# Designing a minibinder against an Lrp/AsnC family regulator

The target is an Lrp/AsnC family transcriptional regulator from Alphaproteobacteria.

Target sequence: MSSGNSREKRSLDRTDRSILALLQQDARLTNKEIARLVNLSPTPCLRRIGLLEEAGYVSRYKAVLDPAKLGFSIFAFLSLKRSRESSQADVARRIMEIPEVLSCHVVSGEFDLMAEVVARDMDDYARITLDHIAKMPGIYDLRSTFSIKALKVDGLLPIAREAGDAQG

Starting binder: DSPVIRRLADGINDYVQRHIAGMTPFDFKFLANWLRDLAEAASGDPGLHREILDRLEGNEAEFREHYAARQ

A model of the two together, with the target as the first chain:
């Protein structure tokens, strides 16, 4: 184990948090633009970004798309109960393979899994849920809750300031 | 929100009407529950609320008739 070496994982400093906040808002910002905004020259800024990525603080980059403009008129929360005999890992794996399932969580409470599902219309939603998911071995109940109005989606992590230290 | 609730309820009802003659009791139960939940979401719009409940009642009667005929 290296001693006294800065190669060891270290806590995020204020500059690191500012870089991550900028990346959350606009990942198309160039290294030069980020450097200017956090008061670094381009070379040390690039190095910091690389270290944050290598450490896993940035899990991945993706575009956020508008589902309605792309023809997905249905958004629903799907809760699932699995039979006691079924493997949760097997059921979860099968659910995660469905392209229209955007997220899936093992949850507390009455249901075992909760998924977010998109569909083009109700026929498509019925195919995904009634014809496919409801027929899976180990699934014996499901509940659909349709999103009527999205008030806040794709929220950003509030990481610009450290807790207890609001000094500018 | 009434326009979105109406669009969802219309979609569910259209699906039911197209498939009701051969629909399983299992599938009908889920579709009926979806309409019932939308009627509750429409409680602030009494006209829409009543409209969805009337559709639900009509669908239940029609399903019972078709299912009995298949037995």
């Amino acid at each position: 184990m290296s001693s006294g070496n800065s190669r060891e994982k270290r806590s995020l400093d204020r500059t690191d948090r500012s870089i991550l906040a900028l990346l959350q808002q606009d990942a198309r910002l160039t290294n030069k633009e980020i450097a200017r905004l956090v008061n670094l020259s381009p070379t040390p800024c690039l190095r910091r970004i690389g270290l944050l990525e290598e450490a896993g603080y940035v899990s991945r980059y993706k575009a956020v798309l508008d589902p309605a403009k792309l023809g997905f008129s249905i958004f629903a929360f799907l809760s699932l109960k699995r039979s006691r005999e079924s493997s949760q890992a097997d059921v979860a794996r099968r659910i995660m393979e469905i392209p229209e399932v955007l997220s899936c969580h093992v949850v507390s409470g009455e249901f075992d899994l909760m998924a977010e599902v998109v569909a083009r219309d109700m026929d498509d939603y019925a195919r995904i849920t009634l014809d496919h998911i409801a027929k899976m071995p180990g699934i014996y109940d499901l509940r659909s809750t349709f999103s009527i109005k999205a008030l806040k989606v794709d929220g950003l992590l509030p990481i610009a300031r450290e807790a207890g230290d609001a000094q500018g | 929100d009434s326009p979105v609730i109406r669009r969802l309820a219309d979609g569910i009802n259209d699906y039911v009407q197209r498939h009701i003659a051969g629909m399983t009791p299992f599938d009908f139960k889920f579709l009926a529950n979806w309409l019932r939940d939308l009627a509750e979401a429409a409680s602030g719009d009494p006209g829409l609320h009543r409209e969805i409940l009337d559709r639900l009642e009509g669908n239940e009667a029609e399903f019972r008739e078709h299912y009995a005929a298949r037995q």

All structures here are modelled, and each outcome comes from comparing computed interface scores rather than from measurement.

## Mutant 1

The starting binder is our reference. Its first helix sets Ile12 against target Met122, while Arg18 forms a salt bridge with target Asp123. What happens if we change Ile12 to Leu and Arg18 to His?

Prediction: The mutant is inferior by the score. Leu12 still meets Met122, but the shorter, mostly neutral His18 loses the salt bridge, a plausible cost.

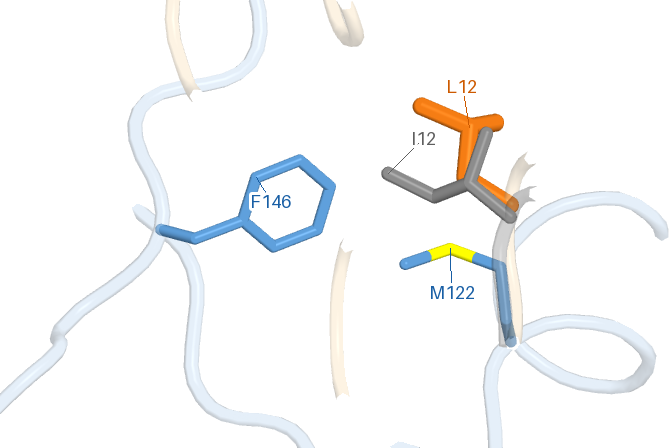
Ile12 to Leu near Met122 and Phe146, with the old side chain gray, the new one orange and target residues blue. Here and below, any dashes link polar atoms that lie close in one sampled model; the text counts only contacts that most of the models share.

## Mutant 2

Binder Asp1, Leu8 and Ile12 touch target Ile148, Phe146 and Met122, respectively. How do Asp1 to Met, Leu8 to Lys and Ile12 to Met fare?

Prediction: By the score, this is inferior. The contacts persist, Met1 adds target Lys149, and Lys8 hydrogen-bonds to the backbone of target Ser73. Placing a charge beside Phe146 may cost more than that bond returns.

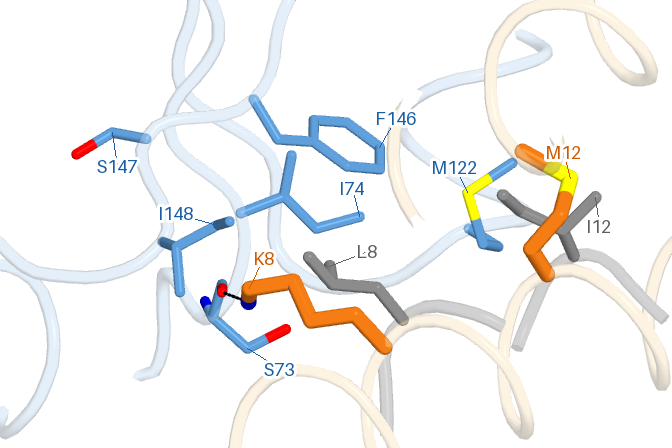
Leu8 to Lys and Ile12 to Met near target Ser73, Met122 and Phe146.

## Mutant 3

Ile5 touches target Ile148. In the binder's second helix, Asp27 and Phe30 share target Leu130; Asp27 also pairs with target Lys135 near the like-charged Asp131, and Phe30 touches target Leu142. What about Ile5 to Leu, Asp27 to Leu and Phe30 to Leu?

Prediction: The result scores as inferior. The salt bridge disappears and Leu30 keeps only Leu142. Either loss could matter.

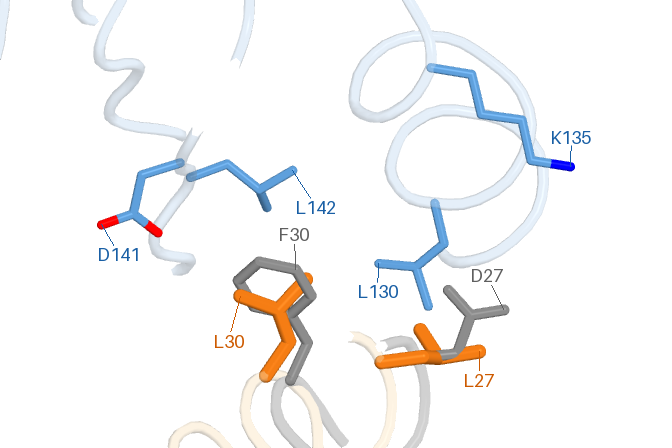
Phe30 to Leu and Asp27 to Leu near target Leu130, Lys135 and Leu142.

## Mutant 4

Phe30 lies against target Leu130 and Leu142, while Asn33 has no lasting contact. Suppose we change Phe30 to Leu and Asn33 to Asp?

Prediction: This pair is superior by the score and becomes the reference. Leu30 keeps both partners, binder Tyr15 gains target Leu130, and Asp33 still makes no lasting contact. The contacts do not reveal which change helps.

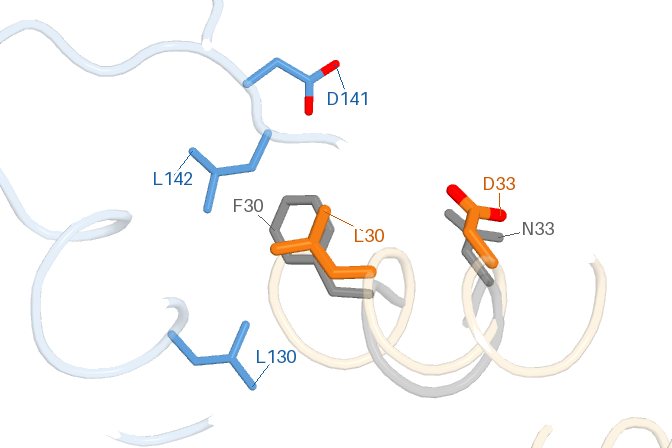
Phe30 to Leu near target Leu130 and Leu142, shown with Asn33 to Asp.

## Mutant 5

Ile12 touches target Met122, Asp27 now only grazes target Leu130 and Lys135, and Leu30 meets target Leu130 and Leu142. What follows from Ile12 to Val, Asp27 to Glu and Leu30 to Phe?

Prediction: The score marks it inferior. Val12 and Phe30 retain those partners, but Glu27 approaches target Asp131, and binder Tyr15 loses Leu130. Charge repulsion may contribute.

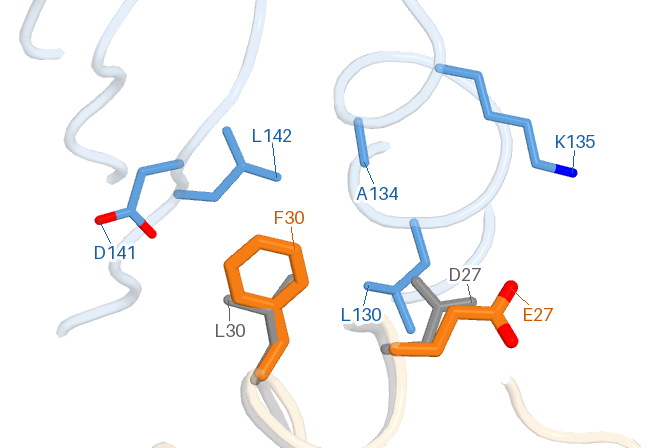
Leu30 to Phe and Asp27 to Glu near target Leu130, Lys135 and Leu142.

## Mutant 6

Asp27 and Leu30 both border target Leu130. What if we make just Asp27 to Glu and Leu30 to Phe?

Prediction: This too is inferior by the score, so the drop does not require Val12. Phe30 adds target Asp141, but Glu27 again nears target Asp131 and binder Tyr15 again loses Leu130. Perhaps the ring fits poorly among its present neighbours.

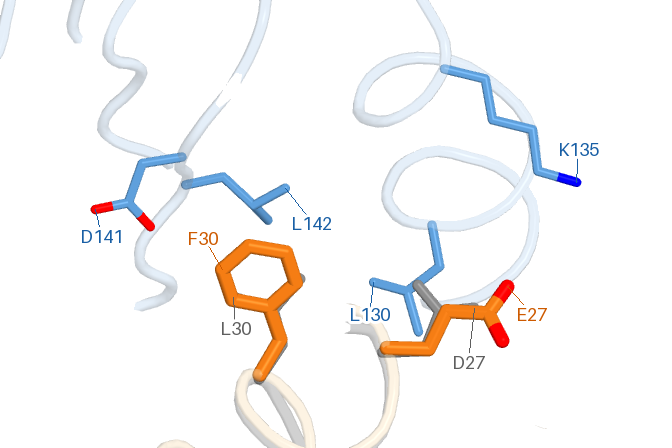
Leu30 to Phe and Asp27 to Glu near target Leu130, Asp141 and Leu142.

## Mutant 7

Trp34, in the second helix, spans target Met122, Tyr125, Leu130, Ser144 and Phe146. Asp27 grazes the target, and Lys29 has no stable partner. How do Asp27 to Glu, Lys29 to Arg and Trp34 to Ala compare?

Prediction: The score is essentially level, and the reference stays. Glu27 remains marginal, Ala34 keeps only Phe146, and Arg29 forms a salt bridge with target Asp141. That bridge may offset lost packing, or the tryptophan may matter less than its contacts suggest.

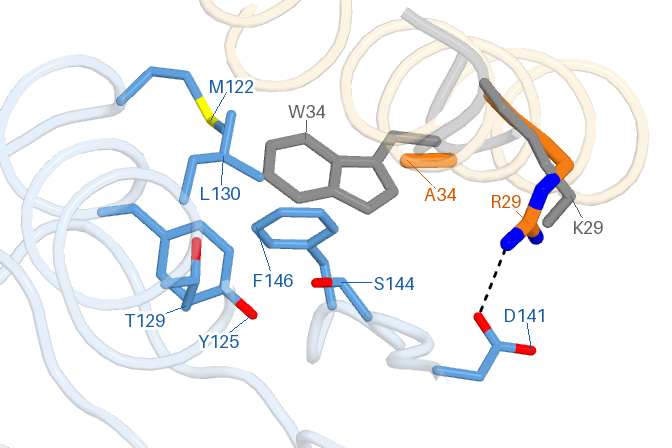
Trp34 to Ala and Lys29 to Arg near target Tyr125, Asp141 and Phe146.

## Mutant 8

Ile12 and Trp34 share target Met122, while Gly44 sits in a binder loop without target contact. What do Ile12 to Val, Trp34 to Gln and Gly44 to Asp bring?

Prediction: The mutant is far inferior by the score. Val12 adds target Phe146, Gln34 hydrogen-bonds to target Tyr125 and Ser144, and Asp44 finds no partner. Burying a polar amide may be costly, or the loop may need glycine's flexibility.

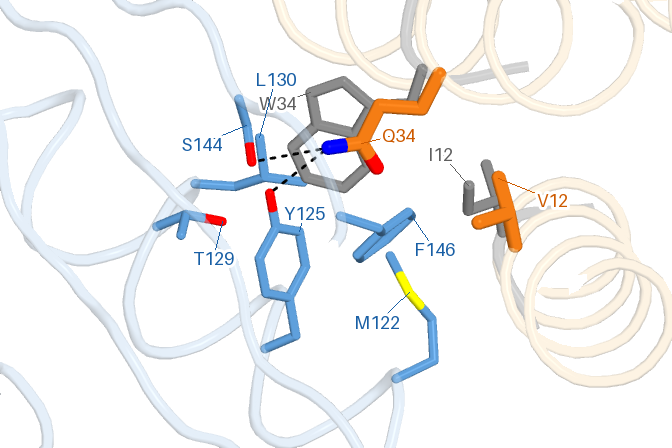
Trp34 to Gln and Ile12 to Val near target Met122, Tyr125, Ser144 and Phe146.

## Mutant 9

Asp27 grazes target Leu130, which Leu30 and Trp34 both contact from successive helical turns. What happens with Asp27 to Glu, Leu30 to Phe and Trp34 to Ala?

Prediction: By the score this is superior, and it is our new reference. Glu27 rests on Leu130, and Ala34 just brushes target Phe146. Phe30 now reaches target Leu78, Tyr125, Thr129, Leu130, Leu142, Arg143 and Ser144. Only Ala34 distinguishes this from mutant 6, so removing the tryptophan probably gives Phe30 room to settle between the target's helix and strands.

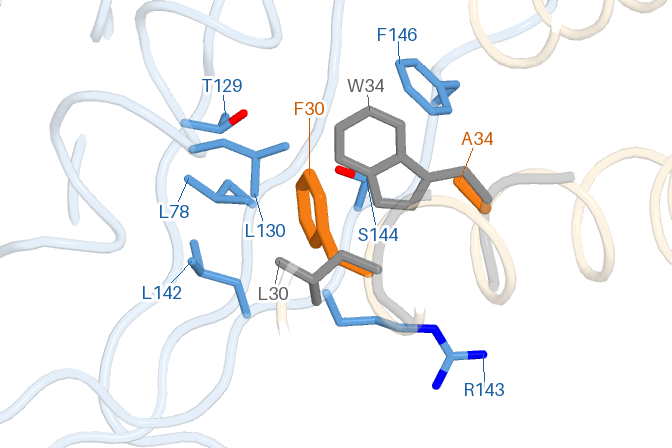
Leu30 to Phe and Trp34 to Ala near target Leu78, Thr129, Leu142 and Phe146.

## Mutant 10

Ile12 now touches target Met122 and Phe146, and Asp33 lies against target Arg143. Do Ile12 to Val and Asp33 to Asn matter?

Prediction: The score hardly moves, so we keep the reference. Both residues retain their partners, suggesting that neither the extra carbon nor the charge is essential.

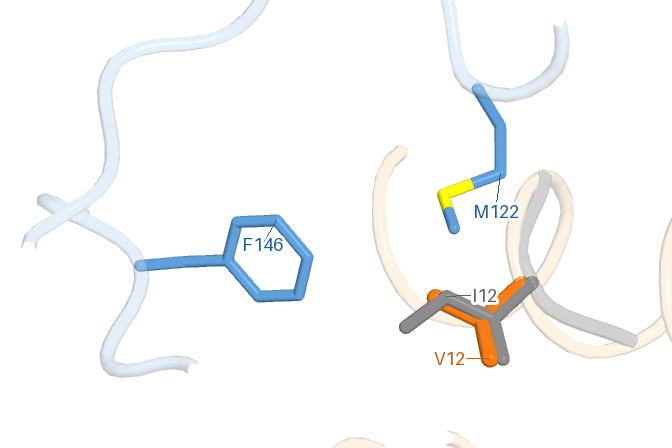
Ile12 to Val near target Met122 and Phe146.

## Mutant 11

Leu8 meets target Phe146. In the second helix, Phe26 covers target Ala134, Tyr140, Asp141 and Leu142, and Leu31 touches target Leu130. What about Leu8 to Val, Phe26 to Tyr and Leu31 to Ile?

Prediction: These conservative changes prove far inferior by the score. Tyr26 loses Leu142, while the other contacts remain. Its hydroxyl may displace the ring, and the beta-branched Val8 and Ile31 may suit their helices less well.

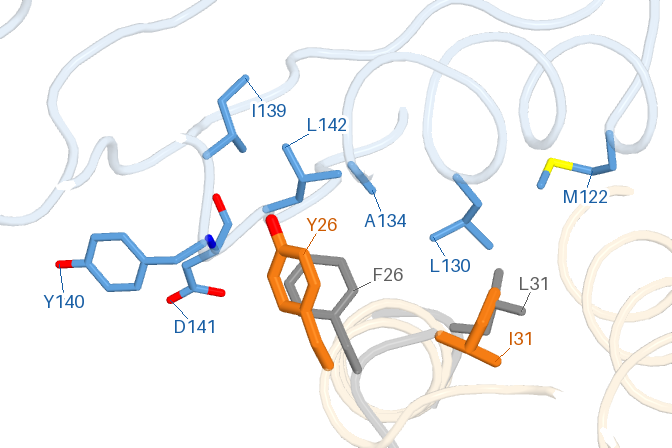
Phe26 to Tyr and Leu31 to Ile near target Leu130, Ala134, Tyr140 and Leu142.

## Mutant 12

Val4, early in the first helix, touches target Ile148, and Asp33 touches target Arg143. What comes of Val4 to Ala and Asp33 to Gly?

Prediction: The two designs score about equally, and the reference stands. Ala4 only skims Ile148 and Gly33 loses Arg143, so both contacts appear dispensable.

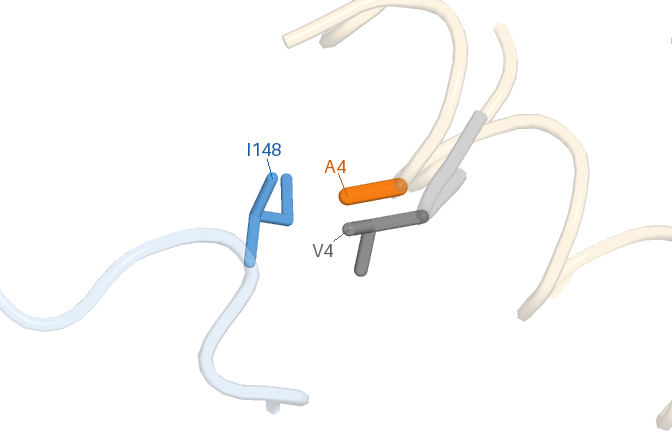
Val4 to Ala near target Ile148.

## Mutant 13

Asp1 touches target Ile148 and Lys149, while Phe26 and Phe30 surround target Leu142. How do Asp1 to Glu, Phe26 to Gly and Phe30 to Ile fare?

Prediction: The score rates this far inferior. Glu1 keeps its partners, but Gly26 loses contact and Ile30 retains only target Leu130 and Leu142. Lost hydrophobic packing is the likely cause.

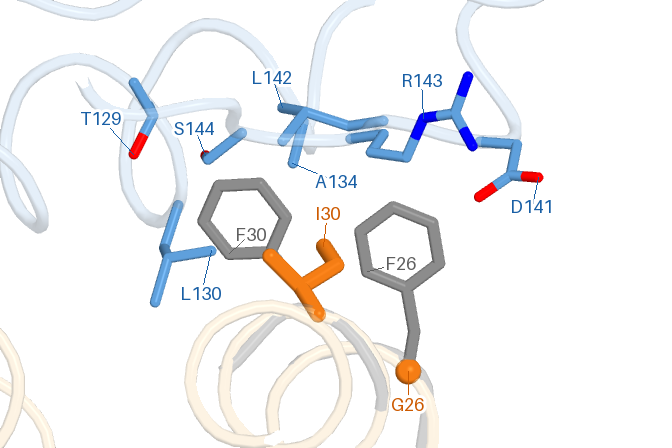
Phe30 to Ile and Phe26 to Gly near target Leu130, Ala134 and Leu142.

## Mutant 14

His19, in the first helix, has no regular partner, and Glu27 rests on target Leu130. What if we change His19 to Phe and Glu27 to Asp?

Prediction: By the score, little changes, and the reference remains. Phe19 finds no partner and Asp27 keeps Leu130, so either acid seems acceptable here.

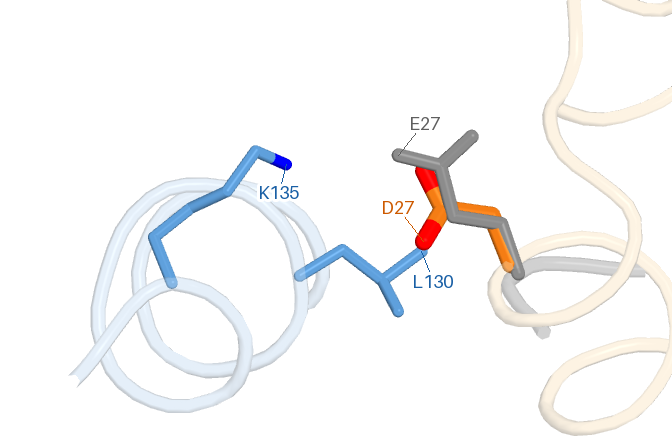
Glu27 to Asp near target Leu130 and Lys135.

## Mutant 15

Ile12 contacts target Met122 and Phe146, and Tyr15, a turn along, touches target Ala126. What do Ile12 to Leu and Tyr15 to Lys do?

Prediction: The pair is inferior by the score. Both keep their partners, but binder Phe26 loses target Tyr140 and binder Phe30 loses target Tyr125. Altered packing along the first helix may unsettle the second.

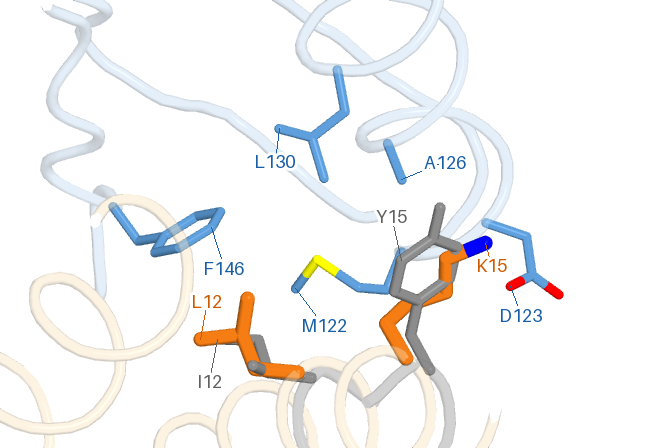
Tyr15 to Lys and Ile12 to Leu near target Met122, Ala126 and Phe146.

## Mutant 16

Val4 touches target Ile148, Tyr15 target Ala126, and Leu31 target Leu130. What happens with Val4 to Ser, Tyr15 to Trp and Leu31 to Phe?

Prediction: Superior by the score, this becomes the reference. Ser4 keeps Ile148. Trp15 and Phe31 both cover target Met122, Ala126 and Leu130, with Trp15 also reaching target Asp123. The larger rings probably cover this helical face more fully, though no change is tested alone.

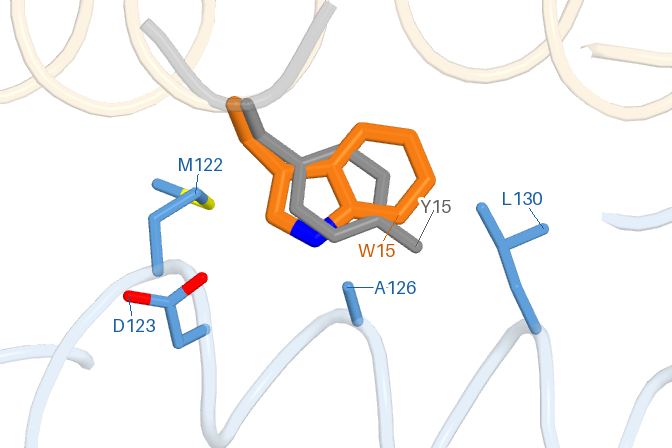
Tyr15 to Trp near target Met122, Asp123, Ala126 and Leu130.

## What this target wants

Mutant 16 is the best design, far superior to the start by the score, with a confidently predicted interface. It carries Ser4, Trp15, Glu27, Phe30, Phe31, Asp33 and Ala34.

Final binder: DSPSIRRLADGINDWVQRHIAGMTPFEFKFFADALRDLAEAASGDPGLHREILDRLEGNEAEFREHYAARQ

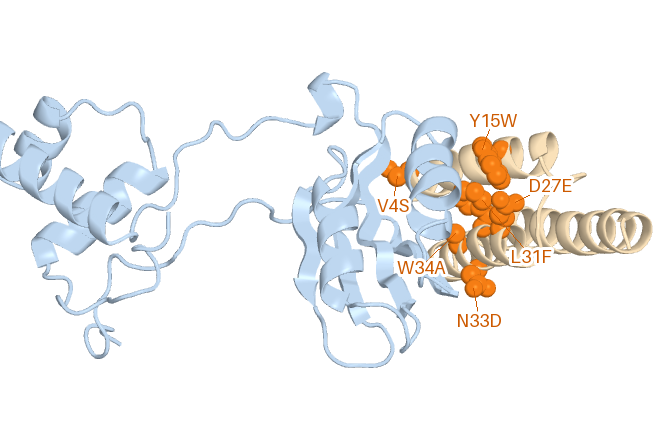
The final complex, with the target pale blue, the binder pale orange and side chains differing from the start as orange spheres.

The predictions favor a hydrophobic, aromatic interface. Binder Phe26 covers target Ala134, Tyr140 and Leu142, and Phe30 sits between the target's helix and strands, given a small neighbour such as Ala34. Trp15 and Phe31 cover target Met122, Ala126 and Leu130, while Leu8 and Ile12 meet target Phe146. Binder Arg18 and Asp37 add salt bridges to target Asp123 and Arg143, respectively. Binder positions 4 and 33 appear tolerant.

The models suggest avoiding Trp34 beside Phe30, replacing Phe26, or putting lysine at binder positions 8 and 15 or glutamine at 34. Most of these warnings come from combined changes, so they remain inferences.